User: How can a nanobody grip a helical surface where greasy side chains lie among small hydroxyl groups and charges? It has to cover the first kind without stranding the others away from water. My target is a bacterial four helix bundle protein.

Target sequence: MAKDPSRGEFRKRLYFFTLKLIEFIDQLPKDNVSQRIGDELFGSGTSVISSYIEASAATSTKEINIHTIASLKYANECKLWLALVRDSKRAKPEKVKWFLDELDDISKILADSIKK

Starting nanobody: QVQLQESGGGLVQPGGSLRLSCAASGDFSSVQFVGWYRQAPGHQRELVAVKIGGVLLIYTESVKGRFTISRDNARKMVYLQMNSLKPEDTAVYYCNARSRRPGGGSSRWYSYWGQGTQVTVSS

Backbone model:
């Protein structure tokens, strides 16, 4: 499990996504609403990779699934906050689209990895 | 609530080192994310480093390999060791903490910020 090359590539993908997301959040407008959405987006977005790392460190199927499900939940929360950024016109739609497309792929990979 | 106070900023020559300290008071045990941001005149505030839980470190590319974030829970401290400083590192540096707290049927993320400490790297 820990030595699967596809897991190493996925972790790198999550790291790149996370770094780009933080840069995106830093560029949001400075009004109170944008900052509030930014806080939620930061928390949910960074929790995707942190929960995934917890799953990778776990040794029982039960614990692996608990953390993988948490990572998937955070990915879905992140999609919500990104959609609100787009629909409230606080960022360019095409920039948000990249994050939403990436999260769709991430979510599918996480869902496929949940056992039984 | 969490209150944050930075210290350790100052004037340093290129190539030098500084260690920033961030003292926390209040409910530090509830903090899941600690980080450092910086803001140069005429620029937006940007991430420098964030530490998430005990295992994940994220650095902006321009400081990777030169800066190290660390956290001491017993002393309620967050640190930023800055080595090989460049004039482009000149900025006000802000300590940041983030926590998630339950509320109603959902939870919310909260952000706490220090007042900042000036770092100046002069040629």
């Amino acid at each position: 499990m820990a030595k699967d090359p596809s897991r190493g590539e996925f972790r790198k993908r999550l790291y790149f996504f996370t770094l780009k997301l933080i840069e995106f959040i830093d560029q949001l407008p400075k009004d109170n609403v944008s900052q509030r959405i930014g806080d939620e987006l930061f928390g949910s977005g960074t929790s995707v990779i942190s929960s995934y790392i917890e799953a990778s460190a776990a040794t029982s199927t039960k614990e692996i699934n608990i953390h993988t499900i948490a990572s998937l939940k955070y990915a879905n929360e992140c999609k919500l906050w990104l959609a609100l950024v787009r629909d409230s016109k606080r960022a360019k739609p095409e920039k948000v689209k990249w994050f939403l497309d990436e999260l769709d792929d991430i979510s599918k990979i996480l869902a496929d990895s949940i056992k039984k | 609530q969490v209150q944050l106070q930075e210290s350790g900023g100052g004037l340093v020559q290129p190539g030098g080192s500084l260690r920033l300290s961030c003292a926390a008071s209040g409910d530090f045990s509830s903090v899941q994310f600690v980080g450092w941001y910086r803001q140069a005149p005429g620029h937006q505030r940007e991430l420098v480093a964030v530490k998430i839980g005990g295992v994940l470190l994220i650095y902006t590319e321009s400081v990777k390999g030169r800066f190290t974030i660390s956290r001491d829970n017993a002393r309620k401290m967050v640190y930023l060791q800055m080595n090989s400083l460049k004039p482009e590192d000149t900025a006000v540096y802000y300590c940041n903490a983030r926590s998630r707290r339950p509320g109603g049927g959902s939870s919310r993320w909260y952000s706490y910020w220090g007042q900042g400490t000036q770092v100046t790297v002069s040629s």

Advisor: That depends on matching shape and chemistry at each position. All structures and outcomes here come from computation, not experiment. Residues are numbered sequentially along each chain, not by an antibody scheme, and every mutation is in the binder.

User: The first candidate is L56W. Leu56, in CDR2, rests against target Tyr15, Ile49 and Ile53. What is the predicted effect on binding?

Advisor: Negative, and strongly so. The variant cannot be placed reliably on the target, so its contacts are unknown. The indole is probably too large for the space that leucine fills.

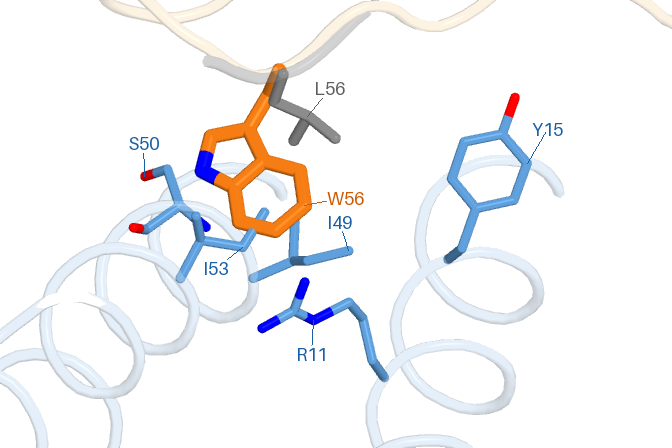
L56W laid onto the earlier pose near target Tyr15, Ile49 and Ile53, with the old side chain gray, the new one orange and target residues blue. Each close-up shows one of several predicted models, with close polar atoms joined by dashes; the text goes by what most predictions agree on, which may be fewer bonds.

User: Back on the starting design, CDR2's Leu57 only grazes target Tyr15. Is L57T likely to harm binding?

Advisor: No, it is predicted to help greatly, and this becomes the best design so far. Thr57 has no lasting contact with the target. Binder Val50 gains packing against target Phe42, while binder Ile58 and Arg100 lose theirs against target Thr18 and Tyr74, respectively. These shifts do not readily explain so large a gain.

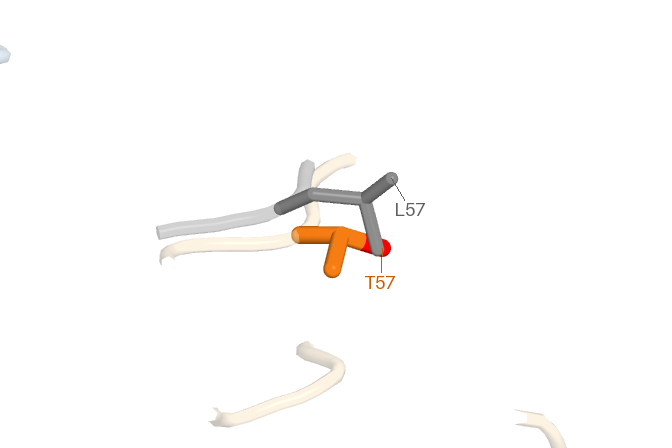
L57T, with no target residue close enough to draw.

User: T57A changes that same threonine, which has no steady partner. Would you classify predicted binding as increased, decreased or unchanged?

Advisor: Increased, so Ala57 is carried forward. It only brushes target Tyr15, but binder Ile58 now meets target Thr18 and Leu19, and binder Tyr59 gains a backbone hydrogen bond with target Tyr15. Binder Val55 leaves target Ser50. A small residue here may let its neighbors settle against the helix.

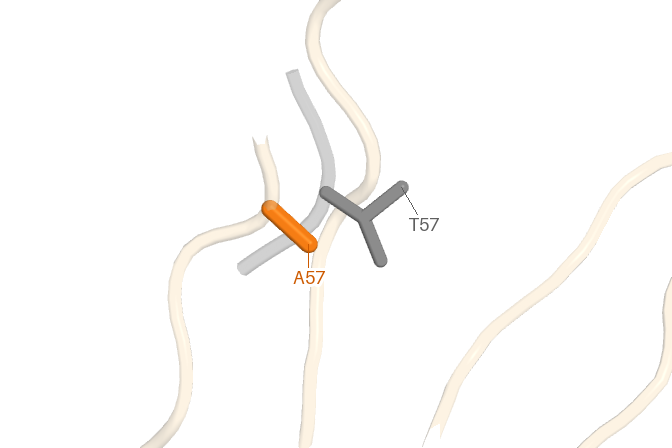
T57A, with no target residue within drawing range.

User: Gly53 in CDR2 also lacks a steady target contact. Is G53R predicted to bind more strongly than the best design so far?

Advisor: No, weaker in the prediction. Arg53 finds no partner, although binder Trp109 picks up contact with target Asp39. The loop may be giving up glycine's flexibility for little in return.

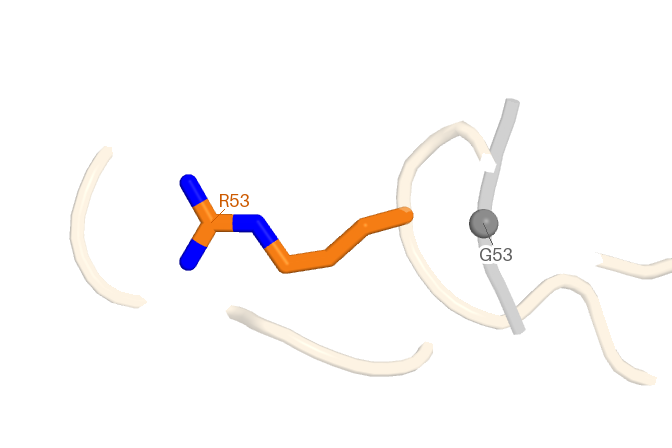
G53R, with the old binder laid onto the new pose and no target residue near enough to show.

User: Next is F33Y/Y59F/R100G. Phe33 in CDR1 lies against target Thr46 and Ser50, and Tyr59 has its backbone bond with target Tyr15. Arg100 in CDR3 hydrogen-bonds to target Tyr74 and forms a salt bridge with Glu77. What is the expected effect?

Advisor: Negative. Tyr33 touches target Phe42 and Thr46 and hydrogen-bonds to Thr46 and Ser47, Phe59 keeps the backbone bond, and Gly100 loses both partners. Removing the arginine is a plausible cause, but this candidate does not isolate it.

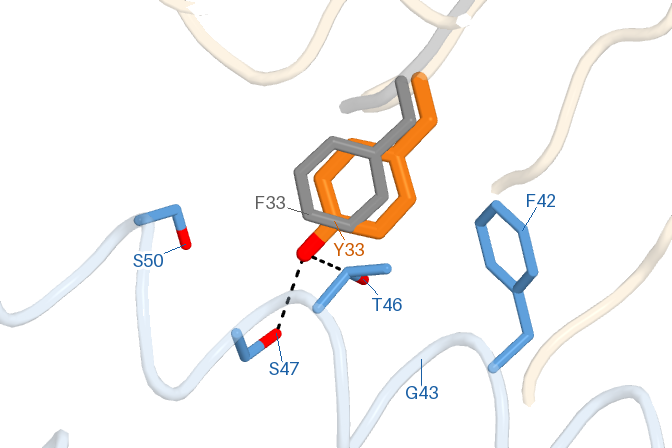
F33Y beside target Phe42, Thr46, Ser47 and Ser50.

User: L56V shortens the leucine lying against target Tyr15, Ile49 and Ile53. Is that likely to be harmful?

Advisor: No, likely neutral, and leucine stays for now. Val56 retains only target Ile53, while binder Ile52 gains contact with target Thr46. This hydrophobic patch seems to accept a smaller aliphatic group far more easily than tryptophan.

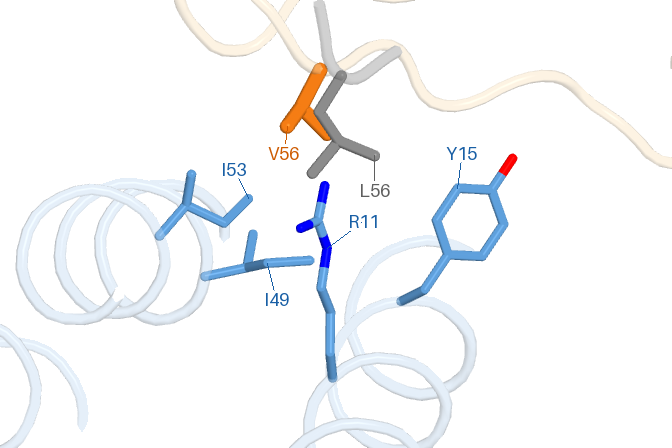
L56V with target Arg11, Tyr15, Ile49 and Ile53.

User: F33N replaces the ring against target Thr46 and Ser50 with a small amide. How would you classify its effect?

Advisor: Predicted binding is essentially unchanged, so the candidate is not adopted. Asn33 touches target Phe42 and hydrogen-bonds to Thr46. Binder Ile52, Val55 and Arg100 gain packing, though Arg100 loses its salt bridge with target Glu77. The gains may offset the losses, and the ring appears dispensable.

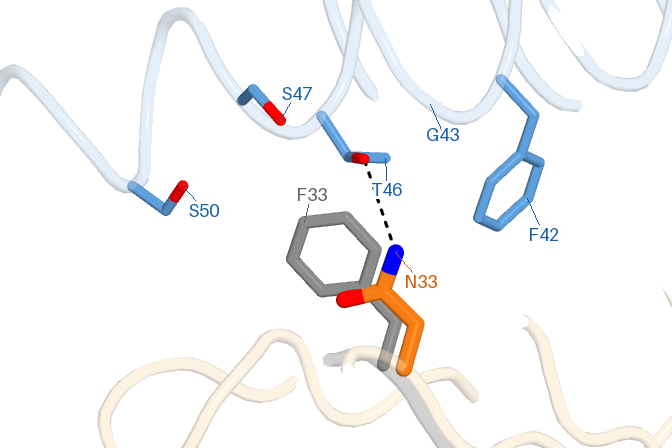
F33N near target Phe42, Thr46 and Ser50.

User: R100H swaps the arginine that reaches target Tyr74 and Glu77. Is this variant expected to be a stronger binder?

Advisor: No, it is predicted to be weaker. His100 holds neither partner, probably because histidine is shorter and mostly uncharged. Since F33N loses the salt bridge at no net cost, the hydrogen bond to target Tyr74 may be the more important loss.

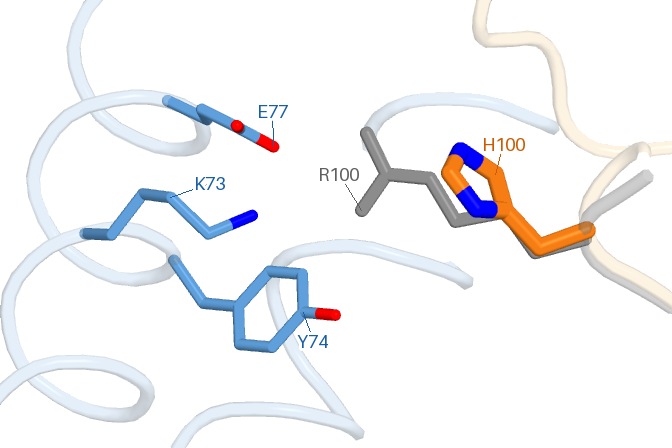
R100H with target Lys73, Tyr74 and Glu77.

User: Gly103 in CDR3 makes no lasting contact with the target. What does G103I do to predicted binding?

Advisor: Neutral. Ile103 finds no partner either, and the interface stays as it is. A hydrophobic group presumably adds little when it has nothing to cover. Glycine remains.

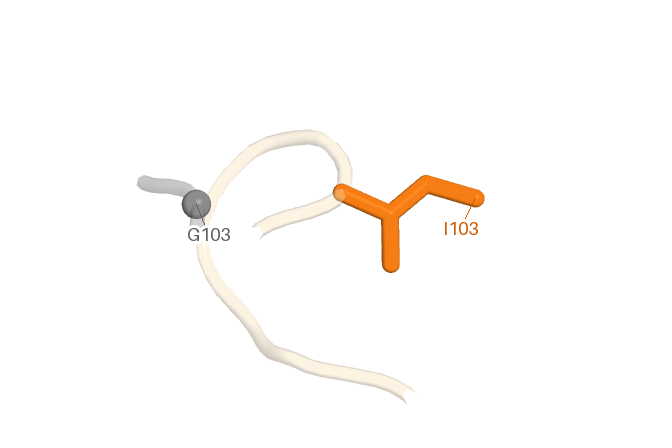
G103I, with the old binder laid onto the new pose and no target residue in drawing range.

User: Consider F33N/G103I/S107E. Phe33 touches target Thr46 and Ser50, while CDR3's Gly103 and Ser107 have no steady partners. Is the combination likely to hurt?

Advisor: No, likely neutral, and it is not kept. Asn33 again meets target Phe42 and Thr46, and Ile103 stays free. Glu107 lies against target Tyr74 and hydrogen-bonds to it, while binder Arg100 loses its salt bridge with target Glu77. The extra contact brings no evident advantage over F33N alone.

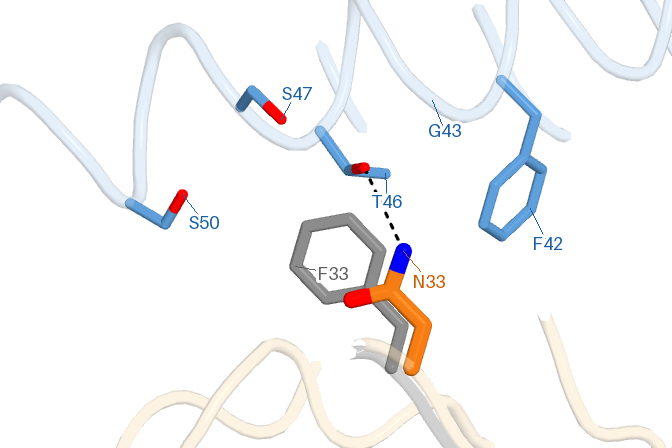
F33N in the combined candidate, near target Phe42, Thr46 and Ser50.

User: Arg98 in CDR3 forms a salt bridge with target Asp39 and leans on Phe42. Does R98K leave predicted binding increased, decreased or unchanged?

Advisor: Decreased, by a wide margin. Lys98 still touches target Phe42 but loses Asp39, and the bridge from binder Arg100 to target Glu77 goes too. New packing elsewhere does not compensate. Positive charge alone seems insufficient: arginine's reach and its flat, multiply hydrogen-bonding guanidinium group probably matter.

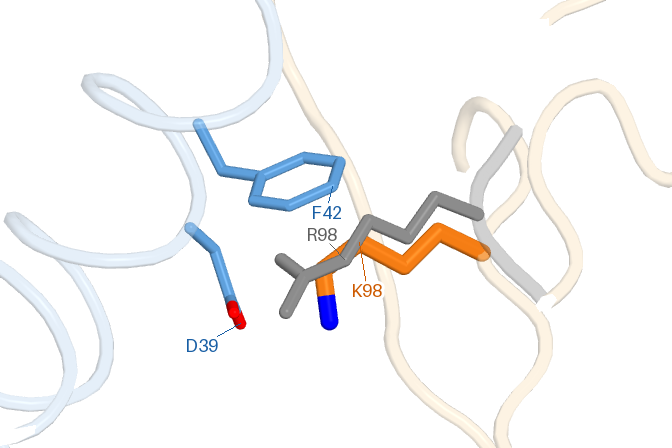
R98K beside target Asp39 and Phe42.

User: Ile58 in CDR2 nestles among target Tyr15, Thr18 and Leu19. Is I58G expected to bind more strongly than the best design so far?

Advisor: No, it is predicted to be far weaker. Gly58 only skims target Tyr15 and Leu19. The backbone bond with target Tyr15 passes from binder Tyr59 to Ala57, and binder Trp109 loses its hold on target Glu40. Deleting the side chain likely removes a hydrophobic anchor and loosens the strand.

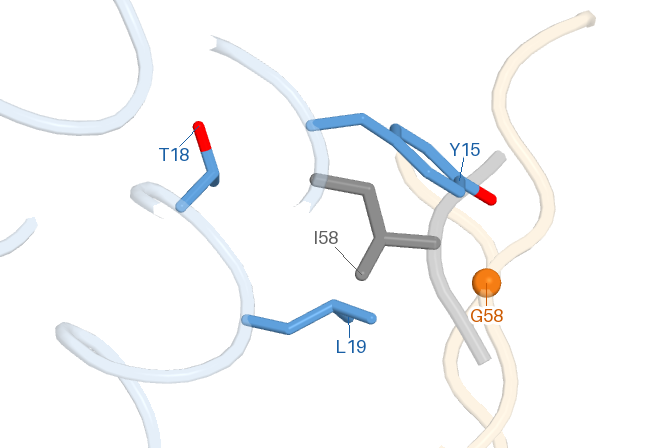
I58G with target Tyr15, Thr18 and Leu19.

User: R98F/R108Q/W109Y lies wholly in CDR3. Arg98 engages target Asp39 and Phe42, and Arg108 touches target Arg36 despite their like charges. Trp109 covers target Glu40 and Gly43, with backbone hydrogen bonds to Arg36 and Glu40. What is the predicted effect?

Advisor: Negative, severely. No dependable bound arrangement emerges. Losing Arg98 could be enough, given the lysine result, but the separate contributions cannot be read here.

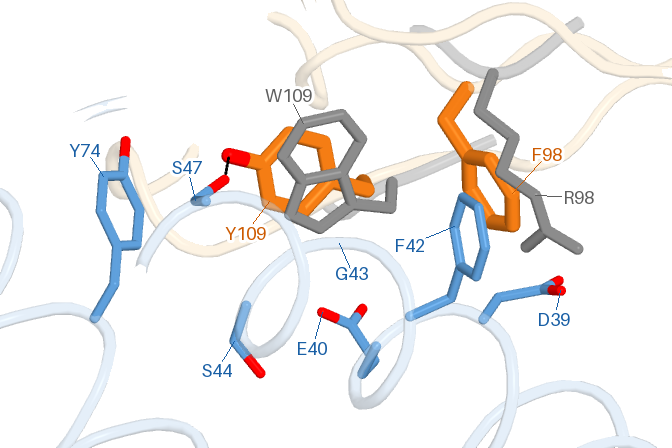
W109Y and R98F near target Asp39, Glu40, Phe42 and Gly43.

User: Val50 in CDR2 lightly touches target Ile22 and Phe42. Is V50F likely to be harmful?

Advisor: Yes, the prediction is that it harms binding. Phe50 does sit against target Phe42, so the contacts alone do not explain the decline. The ring may crowd a space better suited to valine.

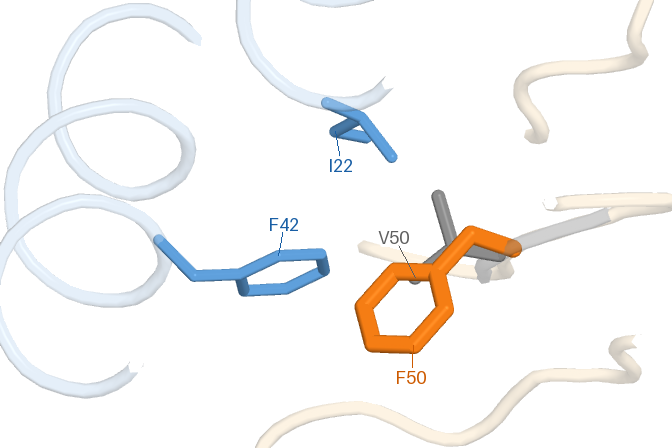
V50F beside target Ile22 and Phe42.

User: Now take F33L/I58L/W109S. Phe33 meets target Thr46 and Ser50; Ile58 meets target Tyr15, Thr18 and Leu19; Trp109 meets target Arg36, Glu40 and Gly43. How would you classify the effect?

Advisor: Predicted binding is sharply decreased, and the model offers no trustworthy placement. Shrinking tryptophan to serine removes a broad surface, and leucine branches differently from isoleucine. Either could contribute, but none of these mutations is examined alone.

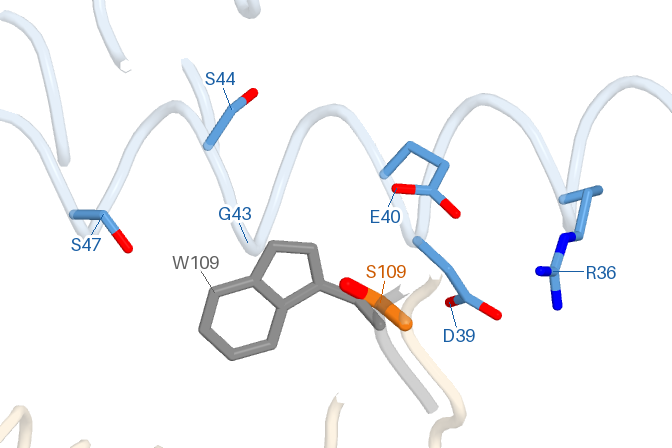
W109S near target Arg36, Asp39, Glu40 and Gly43.

User: In F33N/G53R/L56V, Phe33 starts against target Thr46 and Ser50, Gly53 has no partner, and Leu56 touches target Tyr15, Ile49 and Ile53. Is this variant expected to be a stronger binder?

Advisor: Yes, stronger in the prediction, and it becomes the best design so far. Asn33 just grazes target Phe42 and Thr46, and Val56 contacts target Ile49 and Ile53. Arg53 now lies on target Ser50 and forms a salt bridge with Glu54. Binder Ile52 and Val55 gain target Thr46 and Ser50, respectively.

Separately these mutations are neutral or harmful, so the benefit depends on combining them. Smaller side chains at binder positions 33 and 56 may let CDR2 settle where the arginine can reach its partner.

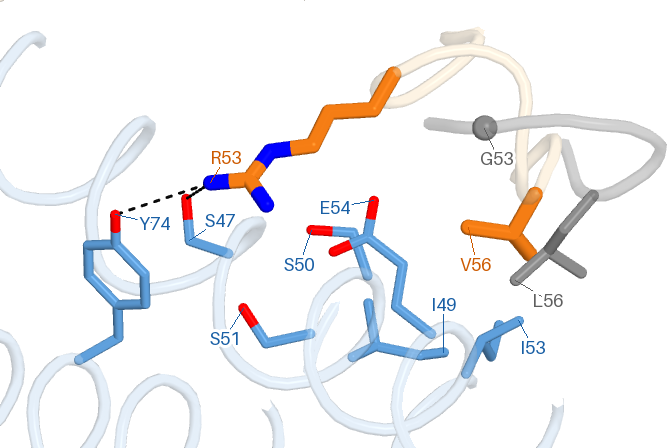
L56V and G53R with target Ile49, Ser50, Ile53 and Glu54.

User: On that new background, binder Tyr59 still has its backbone hydrogen bond with target Tyr15. What is the predicted effect of Y59W?

Advisor: Neutral. Trp59 keeps the same bond, which presumably works with either aromatic side chain. Tyrosine stays.

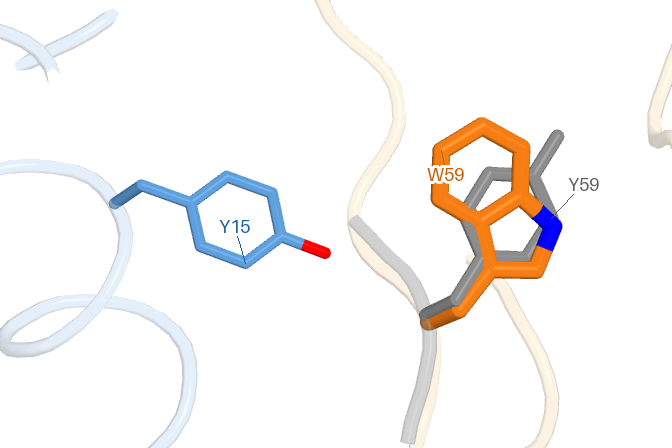
Y59W beside target Tyr15.

User: Y59D/R108K/S111L changes that tyrosine, the Arg108 against target Arg36, and CDR3's Ser111, which brushes target Asp39. Is it likely to harm binding?

Advisor: Yes, it is predicted to be very harmful. Asp59 hydrogen-bonds to target Tyr15 in place of the backbone bond, while Lys108 and Leu111 keep their predecessors' contacts. Hydrogen bonds disappear from binder Leu47, Arg100 and Trp109 to target Asp26, Tyr74 and Glu40, respectively. Such scattered losses suggest a shift of the whole interface, which cannot be assigned to one mutation.

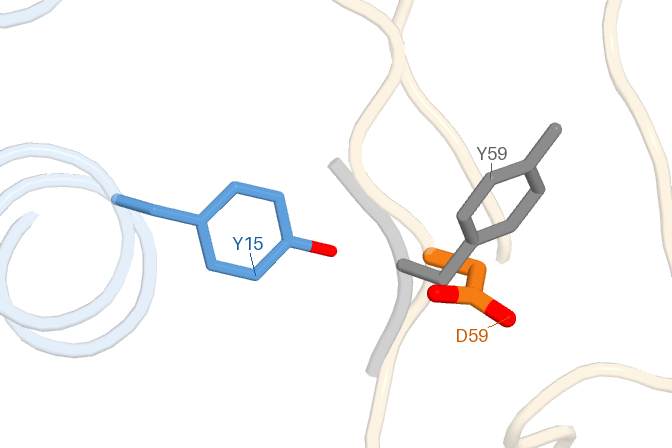
Y59D beside target Tyr15.

User: R98I replaces the arginine that pairs with target Asp39 and rests on Phe42. Is predicted binding increased, decreased or unchanged?

Advisor: Decreased, so arginine stays. Ile98 keeps target Phe42 but cannot form the salt bridge, and binder Leu47 loses its backbone bond with target Asp26. New hydrogen bonds, from binder Ser111 to target Asp39 and from binder Asn33 to target Thr46, may cushion the loss. As with lysine, packing alone appears insufficient.

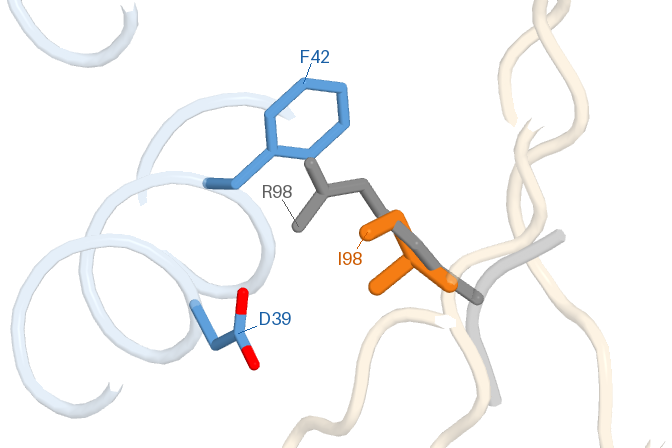
R98I with target Asp39 and Phe42.

User: Which design is best overall?

Advisor: It is F33N/G53R/L56V/L57A, which is predicted to bind far better than the starting nanobody and has a confidently modelled interface.

Final sequence: QVQLQESGGGLVQPGGSLRLSCAASGDFSSVQNVGWYRQAPGHQRELVAVKIRGVVAIYTESVKGRFTISRDNARKMVYLQMNSLKPEDTAVYYCNARSRRPGGGSSRWYSYWGQGTQVTVSS

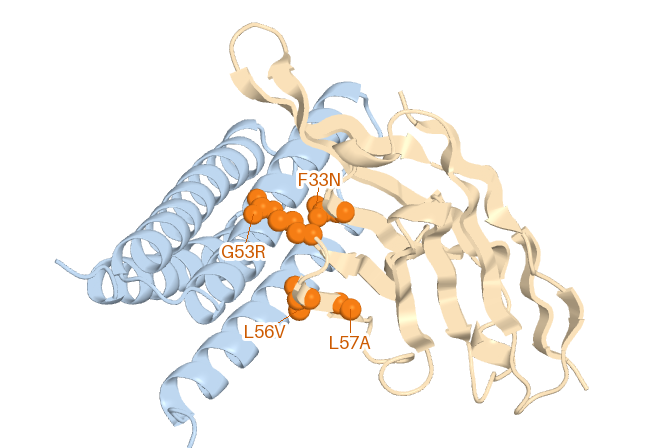
The final complex, with the target pale blue, the binder pale orange and side chains that differ from the start as orange spheres.

User: What does this target want from a binder?

Advisor: The predictions favor moderately sized aliphatic side chains over the hydrophobic patch: binder Ile58 on target Tyr15, Thr18 and Leu19, binder Val50 on target Phe42, and valine or leucine at binder position 56 on target Ile49 and Ile53. They also favor a small residue at binder position 57, though it hardly touches the target.

Around the polar areas they favor arginines, with binder Arg98 paired to target Asp39 and binder Arg100 reaching target Tyr74 and Glu77. Binder Arg53 pairs with target Glu54 when Asn33 and Val56 accompany it, but is unfavorable alone. Binder Trp109 on target Glu40 and Gly43, and framework Leu47 on target Ile22 and Asp26, also look worth keeping, although no single mutation tests either.

The predictions argue against large rings at binder positions 50 and 56, stripping the side chain from 58, and replacing Arg98 or Arg100. At position 98, even lysine is a poor substitute.